Designing a minibinder against a DUF5667 domain-containing protein

The target is a DUF5667 domain-containing protein from Candidatus Kerfeldbacteria.

Target sequence: MKKFIYPFLAFFVVLYLLFSYNEATKDDQGKVLSYSTTAEEKVLTPEELNQQYEEAIQGVANVMTALTAPVDSKSAISERLSAIKQLEETILEQKVPAQYQNLHLKLISLLADLQNPLVIQNSSSSPDYQIDFNTVKEGIDNLKTEYPWLSTH

Starting binder: YSEEEFAKIMAYIAFKKEIRDNGDEELIKDLALLTNEEFYEAYKKSKNKEEFIEDLLELIEKKRSQ

Co-folded model of the target and the binder:
């Protein structure tokens, strides 16, 4: 039965990967967002991009740590998943400096590690609220050690 | 990562999120069994869309049986 659902999704997967990579971004509002070469004021220097990224991300690790707190109800899981989705959207919309590519991918991976167990319990008729986030907490702490500026606010 | 490789990684991450936001509840549950790294490795190892789909489904089924 699940074979029929996956073929439709798989077709969409292939099209999305092919078109999204070549088109740079997915934008279903239909606006033509062109970087006009005549409007160079929007081009950030590497130093400006670094600072912009750091300002956008500096609070993220603390928010992720807060999201590792226990949940005790299905409504708490749903609220947690909504907060995780919002944080994911904030992270994914950032322009990423080359020096922070590894950090960016690690943040996304840790956020998925928070999200995935909660998705599983949210879909369960008998949720297990005893979810162990210690590995995620350790991952966040390691990032704070590697990038001390994540701790400053 | 090279600029091109990083862009490919970010595209598949955005794509997985799009499936999650637009997929049905059962597919969302199945995708939650995979880490982003496992999803990307299946994509990277696959030579075509059919192989990617088959490998992804096999990995999901393996996770379910654990």
């Amino acid at each position: 039965m699940k074979k029929f659902i996956y073929p439709f999704l798989a077709f969409f997967v292939v099209l999305y990967l092919l078109f999204s990579y070549n088109e740079a971004t997915k934008d279903d509002q239909g606006k033509v967002l062109s970087y006009s070469t005549t409007a160079e004021e929007k081009v950030l220097t590497p130093e400006e991009l670094n600072q912009q990224y750091e300002e956008a991300i500096q609070g993220v690790a603390n928010v992720m740590t807060a999201l590792t707190a226990p949940v005790d109800s299905k409504s708490a899981i749903s609220e947690r998943l909504s907060a995780i989705k919002q944080l994911e959207e904030t992270i994914l919309e950032q322009k990423v400096p080359a020096q922070y590519q590894n950090l960016h991918l690690k943040l996304i991976s840790l956020l998925a590690d928070l999200q995935n167990p909660l998705v599983i319990q949210n879909s369960s008729s008998s949720p297990d609220y005893q979810i162990d986030f210690n590995t995620v907490k350790e991952g966040i702490d390691n990032l704070k050690t590697e990038y001390p500026w994540l701790s400053t606010h | 990562y090279s600029e091109e490789e990083f862009a490919k990684i970010m595209a598949y991450i955005a794509f997985k999120k799009e499936i999650r936001d637009n997929g049905d509840e059962e597919l969302i549950k199945d995708l939650a069994l995979l880490t982003n790294e496992e999803f990307y490795e299946a994509y990277k190892k696959s030579k075509n869309k059919e192989e990617f789909i088959e490998d992804l489904l096999e990995l999901i089924e393996k996770k379910r049986s654990q």

Every structure and outcome here is a computer prediction, and none is a laboratory measurement.

1. What happens if binder Ala7, a first-helix residue with no lasting target contact, is changed to Leu? Computed binding stays about level, so the starting design remains the parent, the best design so far on which each candidate is built. The binder shifts, bringing its Met10 against target Leu105 and its Asp21 against target Lys85, but Leu7 finds no steady partner for its extra hydrophobic surface.

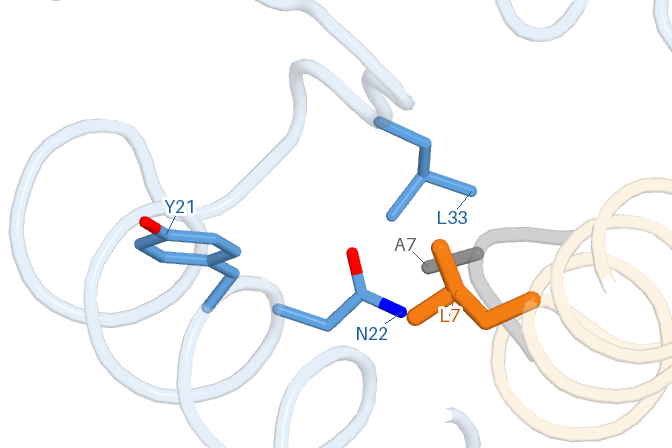
Binder Ala7 to Leu with target Tyr21, Asn22 and Leu33, showing the old side chain in gray, the new one in orange and target residues in blue. These views use one predicted model apiece and draw its polar contacts as dashes; the text counts only contacts that most of the models share.

2. In the binder's first helix, Phe6 rests on target Val96, Gln101 and Leu105, and Phe15 on target Phe12, Val13 and Tyr16. How does a candidate with Phe6 to Ala and Phe15 to Arg fare? It underperforms in silico and is dropped. No reliable bound arrangement emerges. Removing one ring and putting a charge in place of the other probably costs hydrophobic packing, though either replacement could be responsible.

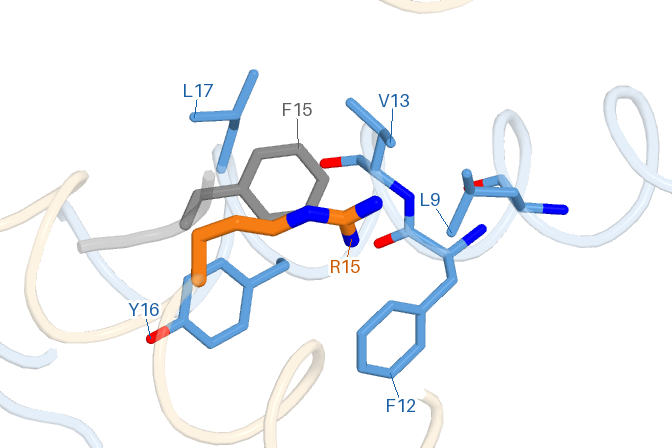
Binder Phe15 to Arg, overlaid on the parent's pose, with target Phe12, Val13 and Tyr16.

3. Binder Ala14, in the first helix, has no steady partner, while Lys29, in the second, lies against target Ser123. What comes of Ala14 to Arg with Lys29 to Val? The modelled interface improves, and this candidate becomes the parent. Arg14 hydrogen-bonds to the backbone of target Leu92, Val29 grazes target Val119, Ile120 and Ser123, and a shift brings binder Glu25 onto that serine. Arginine's long reach to a backbone carbonyl is a plausible source of the gain, but the two replacements are not tested separately.

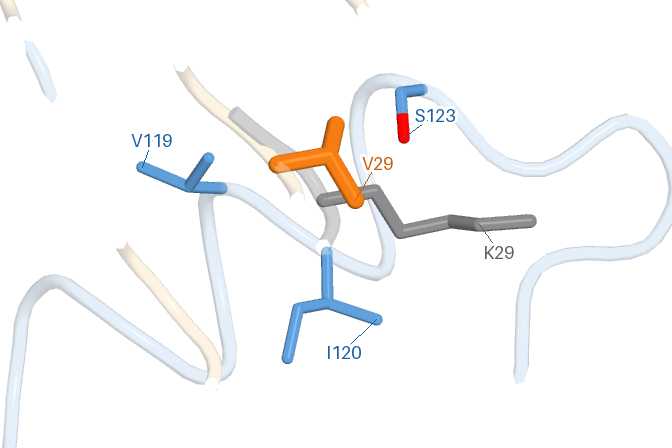
Binder Lys29 to Val with target Val119, Ile120 and Ser123.

4. Binder Phe6 now covers target Val96, Gln101, His104 and Leu105. Further along the same helix, Arg20 forms a salt bridge with target Glu88 and leans on target Gln115. What do Phe6 to Leu and Arg20 to Lys do? Computed binding goes down sharply, and the parent stays. The candidate cannot be placed with confidence. Leucine is still hydrophobic and lysine still positive, so the shape of the ring, the guanidinium group or both may matter.

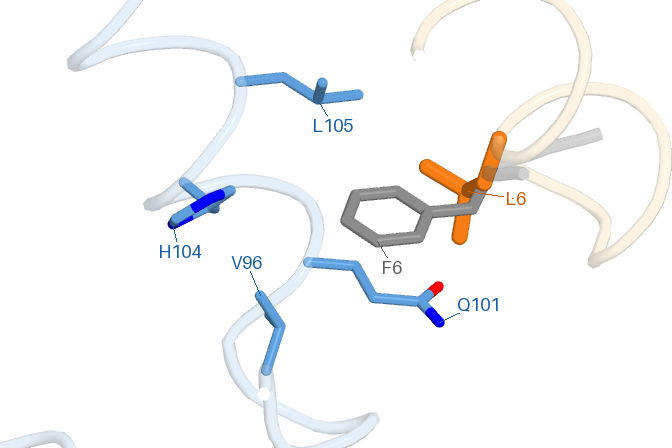
Binder Phe6 to Leu, overlaid on the parent's pose, with target Val96, Gln101, His104 and Leu105.

5. Tyr1, in the loop that begins the binder, sits against target Leu105. What is the effect of Tyr1 to Pro? This replacement is predicted to strengthen binding and is carried forward. Pro1 only brushes target Gln101, Asn102 and Leu105, so contacts hardly explain the gain. Proline's restricted backbone may help organize the start of the first helix.

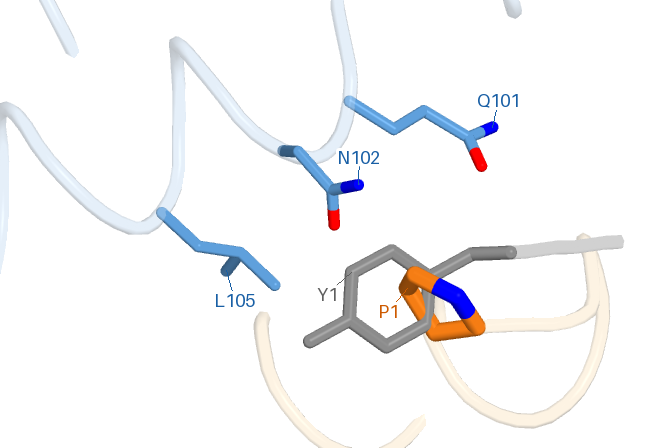
Binder Tyr1 to Pro with target Gln101, Asn102 and Leu105.

6. Midway along the binder's first helix, Ile13 meets target Ile108, and Lys16 just reaches target Asn116. Do Ile13 to Tyr and Lys16 to Arg make a difference? The candidate is about even with the parent by the score and is set aside. Tyr13 spans target Ile108 and Ser109, while Arg16 lies on target Ala112 and hydrogen-bonds to target Gln115 and Asn116. As the binder shifts, its Pro1 and Met10 settle on target Leu105, but Met10 leaves target Ile108. Gains and losses may cancel.

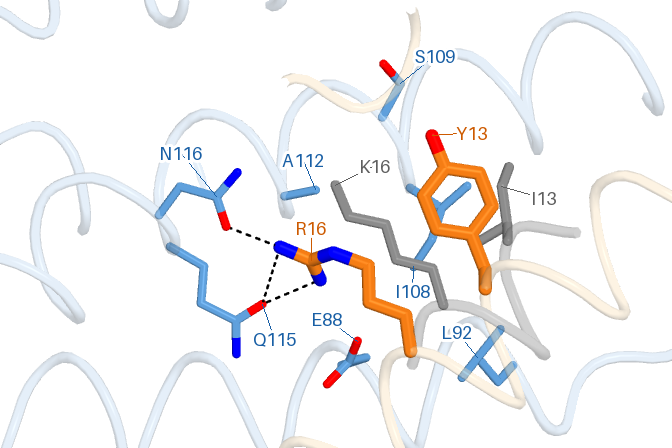
Binder Ile13 to Tyr and Lys16 to Arg with target Ile108, Ser109, Ala112, Gln115 and Asn116.

7. Binder Arg20 pairs with target Glu88 and hydrogen-bonds to target Gln115, whereas Leu27, in the binder's second helix, now has no persistent contact. What follows from Arg20 to Pro and Leu27 to Phe? The modelled interface deteriorates severely, and neither is kept. The prediction settles on no dependable pose. Proline cannot form the salt bridge and lacks the backbone hydrogen a helix uses, making it the likelier culprit, though Phe27 may contribute.

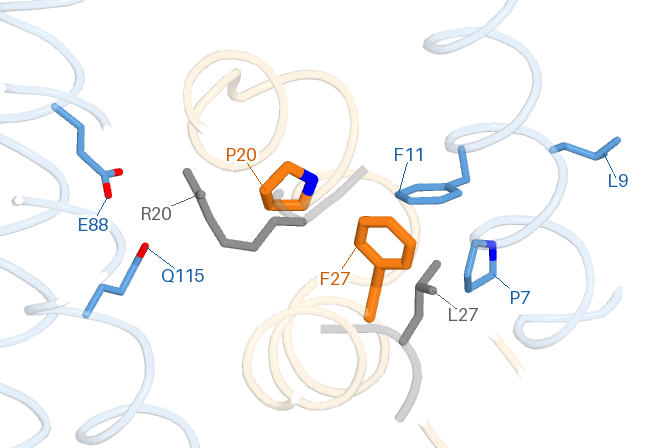
Binder Leu27 to Phe and Arg20 to Pro with target Pro7, Leu9, Phe11, Glu88 and Gln115.

8. Binder Ala11, in the first helix, makes no regular target contact, and Leu57, in the fourth, skims target Leu9. How about Ala11 to Val with Leu57 to Gln? This candidate is far inferior by the score and is discarded. Its placement is too uncertain to read contacts from. Branched valine suits helices less well than alanine, and glutamine puts a polar group at a hydrophobic position, so the binder's own fold may suffer.

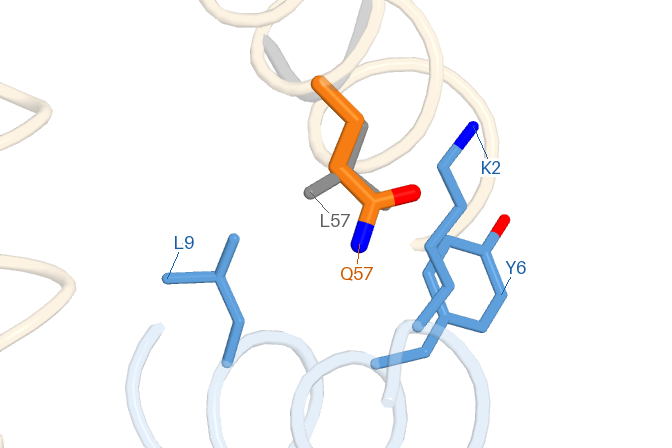
Binder Leu57 to Gln, overlaid on the parent's pose, with target Lys2, Tyr6 and Leu9.

9. Ala32, in the binder's second helix, lies against target Asn116, Val119 and Ile120, and binder Leu57 still skims target Leu9. What if both become aromatic, Ala32 to Tyr and Leu57 to Phe? Computed binding goes down steeply, leaving the parent in place. No trustworthy complex results. A tyrosine may not fit where alanine's methyl group meets the target helix, although added bulk at position 57 could also hurt.

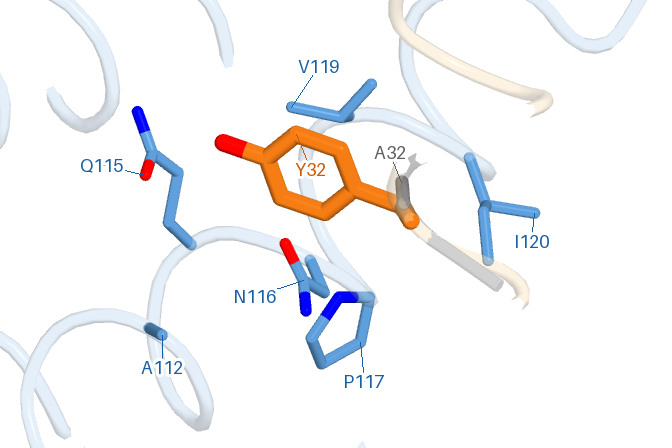
Binder Ala32 to Tyr, overlaid on the parent's pose, with target Asn116, Val119 and Ile120.

10. Phe52, in the binder's fourth helix, has no consistent target contact. Does Phe52 to Leu matter? It is predicted to weaken binding and is not adopted. Leu52 gains a contact with target Tyr16, so the contacts do not account for the loss. The larger ring may support the binder's internal packing.

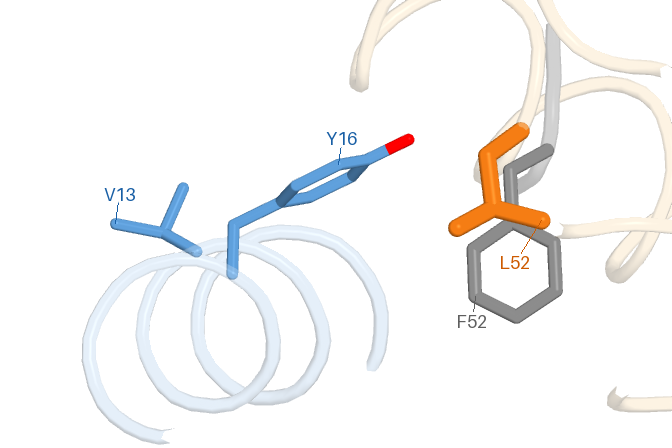
Binder Phe52 to Leu with target Val13 and Tyr16.

11. Binder Lys17, in the first helix, runs along target Glu88 and Leu92, while Glu61, in the binder's fourth helix, has no steady partner. Where do Lys17 to Asn and Glu61 to Tyr lead? The candidate outperforms the parent in silico and takes its place. Asn17 hydrogen-bonds to target Glu88, and Tyr61 rests against target Lys2. Binder Arg14 loses its hydrogen bond to target Leu92, and binder Arg20 stops leaning on target Gln115 and nears the like charge of target Lys85. Either new contact might outweigh those costs.

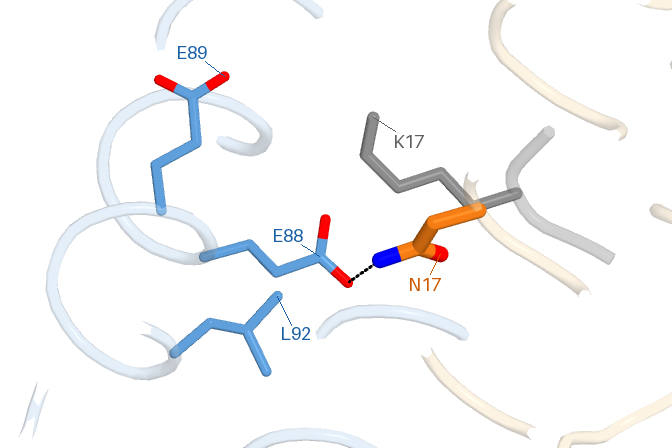
Binder Lys17 to Asn with target Glu88, Glu89 and Leu92.

12. Binder Ala11 still lacks a partner, while binder Ala32 touches target Asn116, Val119 and Ile120 and has a backbone hydrogen bond with that asparagine. What do Ala11 to Tyr and Ala32 to Asn bring? The modelled interface deteriorates greatly, and both are rejected. The binder has no convincing placement. Every candidate enlarging either alanine has fared much worse, which suggests limited room, though neither position has been changed alone.

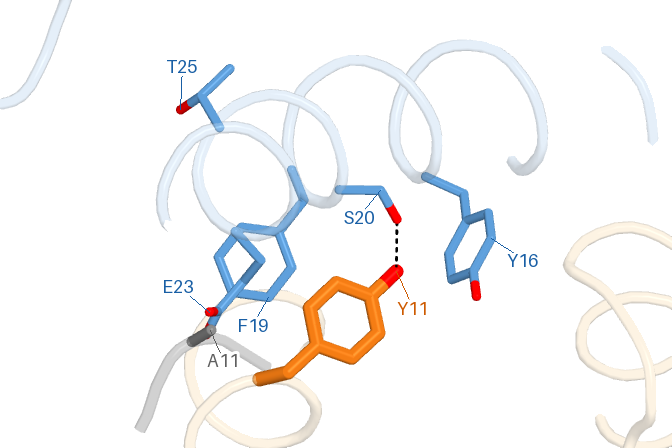
Binder Ala11 to Tyr with target Tyr16, Phe19, Ser20 and Glu23.

13. In the parent, Ile13 contacts target Ile108, Lys16 grazes target Asn116, and Asn17 hydrogen-bonds to target Glu88. What happens with Ile13 to Tyr, Lys16 to Arg and Asn17 to Lys together? Computed binding goes up, and all three pass into the new parent. Tyr13 covers target Ile108 and Ser109, Arg16 hydrogen-bonds to target Gln115 and Asn116, and Lys17 lies across target Glu88, Glu89 and Leu92. In the shifted binder, Pro1 meets target Leu105, Glu3 hydrogen-bonds to target Gln101, and Val29 meets target Val119. Binder Met10 leaves target Ile108, and binder Arg20 moves away from target Lys85 while losing its salt bridge. This sequence differs from candidate 6 only by binder Tyr61, which suggests that the tyrosine helps in this setting.

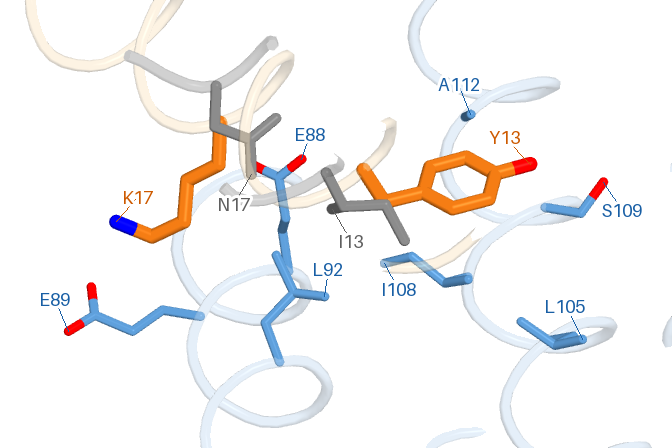
Binder Ile13 to Tyr and Asn17 to Lys with target Glu88, Glu89, Leu92, Ile108 and Ser109.

14. In the binder's first helix, Glu3 bonds to target Gln101, Phe6 covers target Val96, Gln101, His104 and Leu105, and Ile19 has no lasting contact. How do Glu3 to Asp, Phe6 to Tyr and Ile19 to Leu compare with the parent? The combination is inferior by the score and is left behind. The pose moves, Asp3 scarcely reaches target Gln101, Tyr6 retains only target Gln101 and Leu105, and Leu19 remains unengaged. The shorter acid may lack reach, and the added hydroxyl may suit this partly hydrophobic patch poorly.

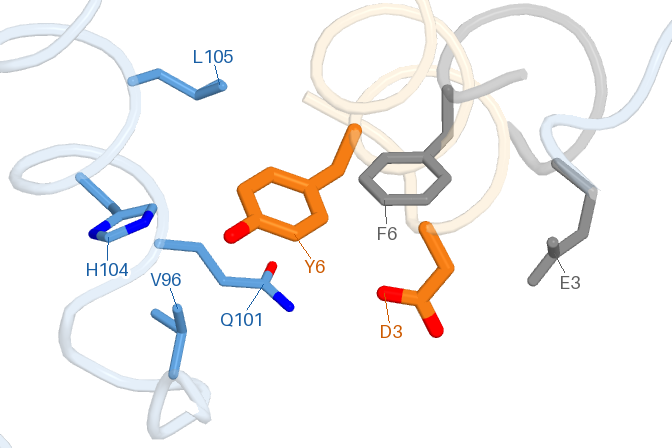
Binder Phe6 to Tyr and Glu3 to Asp, with the parent overlaid on the candidate's pose, beside target Val96, Gln101, His104 and Leu105.

15. Binder Arg16 hydrogen-bonds to target Gln115 and Asn116. What does Arg16 to Gln do on its own? It is predicted to weaken binding greatly, so arginine stays. Gln16 holds no steady contact, and the binder shifts, separating its Pro1, Tyr13 and Val29 from target Asn102, Ser109 and Val119, respectively. Binder Met10 regains target Ile108, and binder Arg20 regains its salt bridge with target Glu88 and its packing against target Gln115, without making up the loss. A long, positive side chain seems important here, which also fits lysine serving earlier.

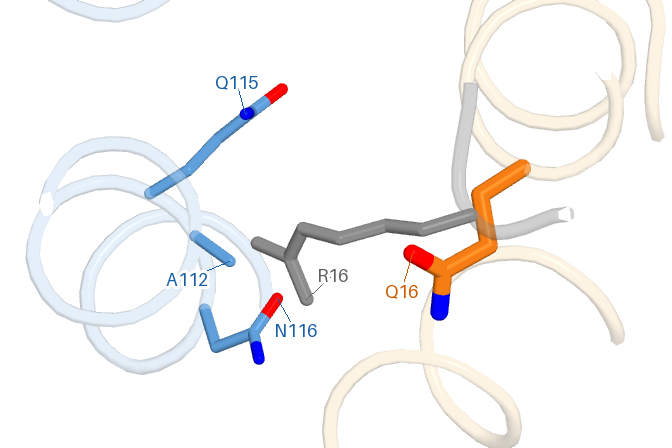
Binder Arg16 to Gln with target Ala112, Gln115 and Asn116.

16. Binder Tyr13 sits on target Ile108 and Ser109, while binder Arg14 lies against target Leu92 and again bonds to its backbone. What is the result of Tyr13 to Leu and Arg14 to Leu? The candidate underperforms badly in silico, and the parent is retained. No bound position is predicted with assurance. Leucine's side chain cannot donate arginine's hydrogen bond, but earlier parents managed with Ala14 and Ile13, so leucine's shape or the combined loss may be the trouble.

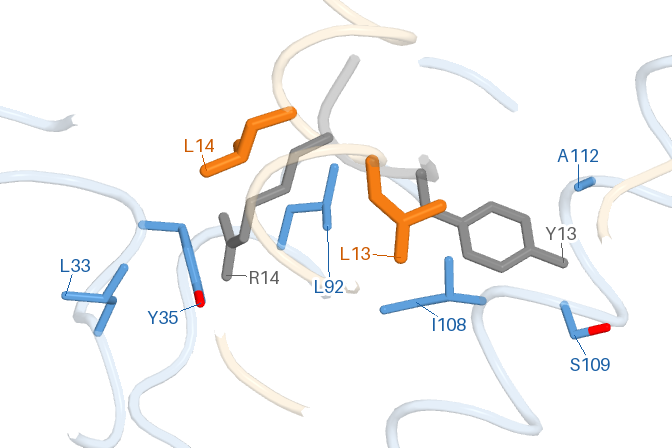
Binder Tyr13 to Leu and Arg14 to Leu with target Leu92, Ile108, Ser109 and Ala112.

17. Glu18, in the binder's first helix, lightly touches target Tyr16, and Glu51, in its fourth, has no stable contact. What if the replacements are Glu18 to Met and Glu51 to Asn? Computed binding goes down by a wide margin, and neither is carried forward. Met18 lies on target Val13 and Tyr16, while binder Phe15, Arg16 and Arg20 gain contacts with target Val13, Glu88 and Gln115, respectively. However, binder Pro1, Val29 and Leu33 lose target Asn102, Val119 and Ile120. The new hydrophobic contact may draw the binder out of a better position, or the lost negative charges may matter.

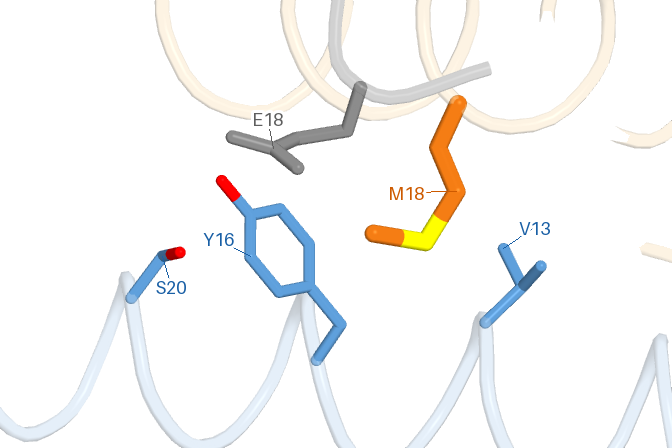
Binder Glu18 to Met with target Val13, Tyr16 and Ser20.

18. In the binder's second helix, Ile28 contacts target Val119 and Leu33 contacts target Ile120. How do Ile28 to Met and Leu33 to Lys turn out? This candidate is superior by the score and becomes the parent. Both positions keep their partners. A shift brings binder Ala32 onto target Val119 as binder Val29 leaves it, and binder Glu3 loses its hydrogen bond. The contacts offer no clear explanation, though flexible methionine may fit more easily, and lysine can pack with its carbon chain while exposing its charge to water.

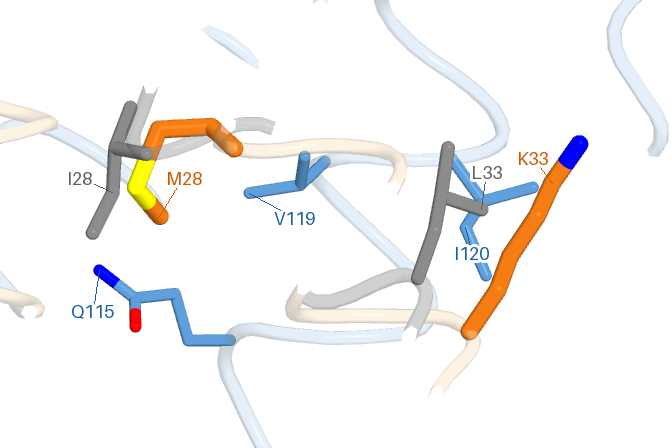
Binder Ile28 to Met and Leu33 to Lys with target Gln115, Val119 and Ile120.

Candidate 18 is the best design overall, far outperforming the start in silico, with a confidently predicted interface. It carries Tyr1 to Pro, Ile13 to Tyr, Ala14 to Arg, Lys16 to Arg, Ile28 to Met, Lys29 to Val, Leu33 to Lys and Glu61 to Tyr.

Final binder: PSEEEFAKIMAYYRFRKEIRDNGDEELMVDLAKLTNEEFYEAYKKSKNKEEFIEDLLELIYKKRSQ

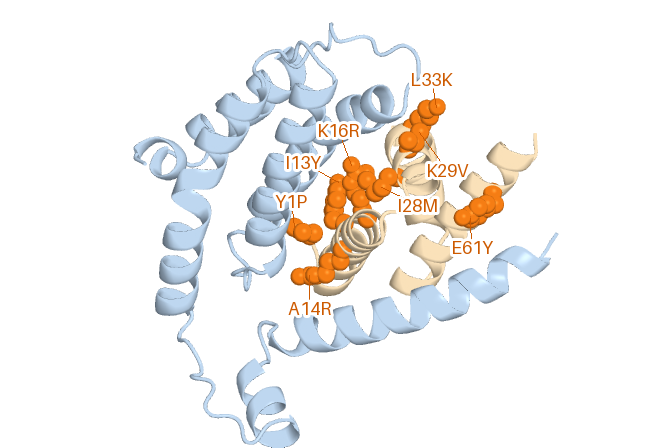
The whole final complex, with the target pale blue, the binder pale orange and side chains that differ from the start as orange spheres.

The predictions favor a binder whose first helix carries most of the interface. Its Pro1, Phe6, Ile9 and Met10 form a nonpolar cluster around target Leu105, with the phenylalanine reaching target Val96 and His104, and its Tyr13 covers target Ile108 and Ser109. Long, positive side chains follow on the binder: Arg14 at the backbone of target Leu92, Lys17 and Arg20 around target Glu88, and Arg16 bonding to target Gln115 and Asn116. Single replacements support binder Pro1 and Arg16 most directly, along with Phe52 outside the final interface. On the binder's second helix, the favored arrangement is a small Ala32 with flexible Met28 and Lys33 against target Val119 and Ile120.

The predictions disfavor glutamine at binder position 16 and leucine at 52. With less certainty, because the replacements came in groups, they also argue against altering binder Phe6, Arg20 or Leu57, enlarging Ala11 or Ala32, placing leucines at 13 and 14, or neutralizing Glu18 and Glu51 together. Extra hydrophobic contact with target Tyr16 is no sure gain either, since both candidates that add it have lower computed binding.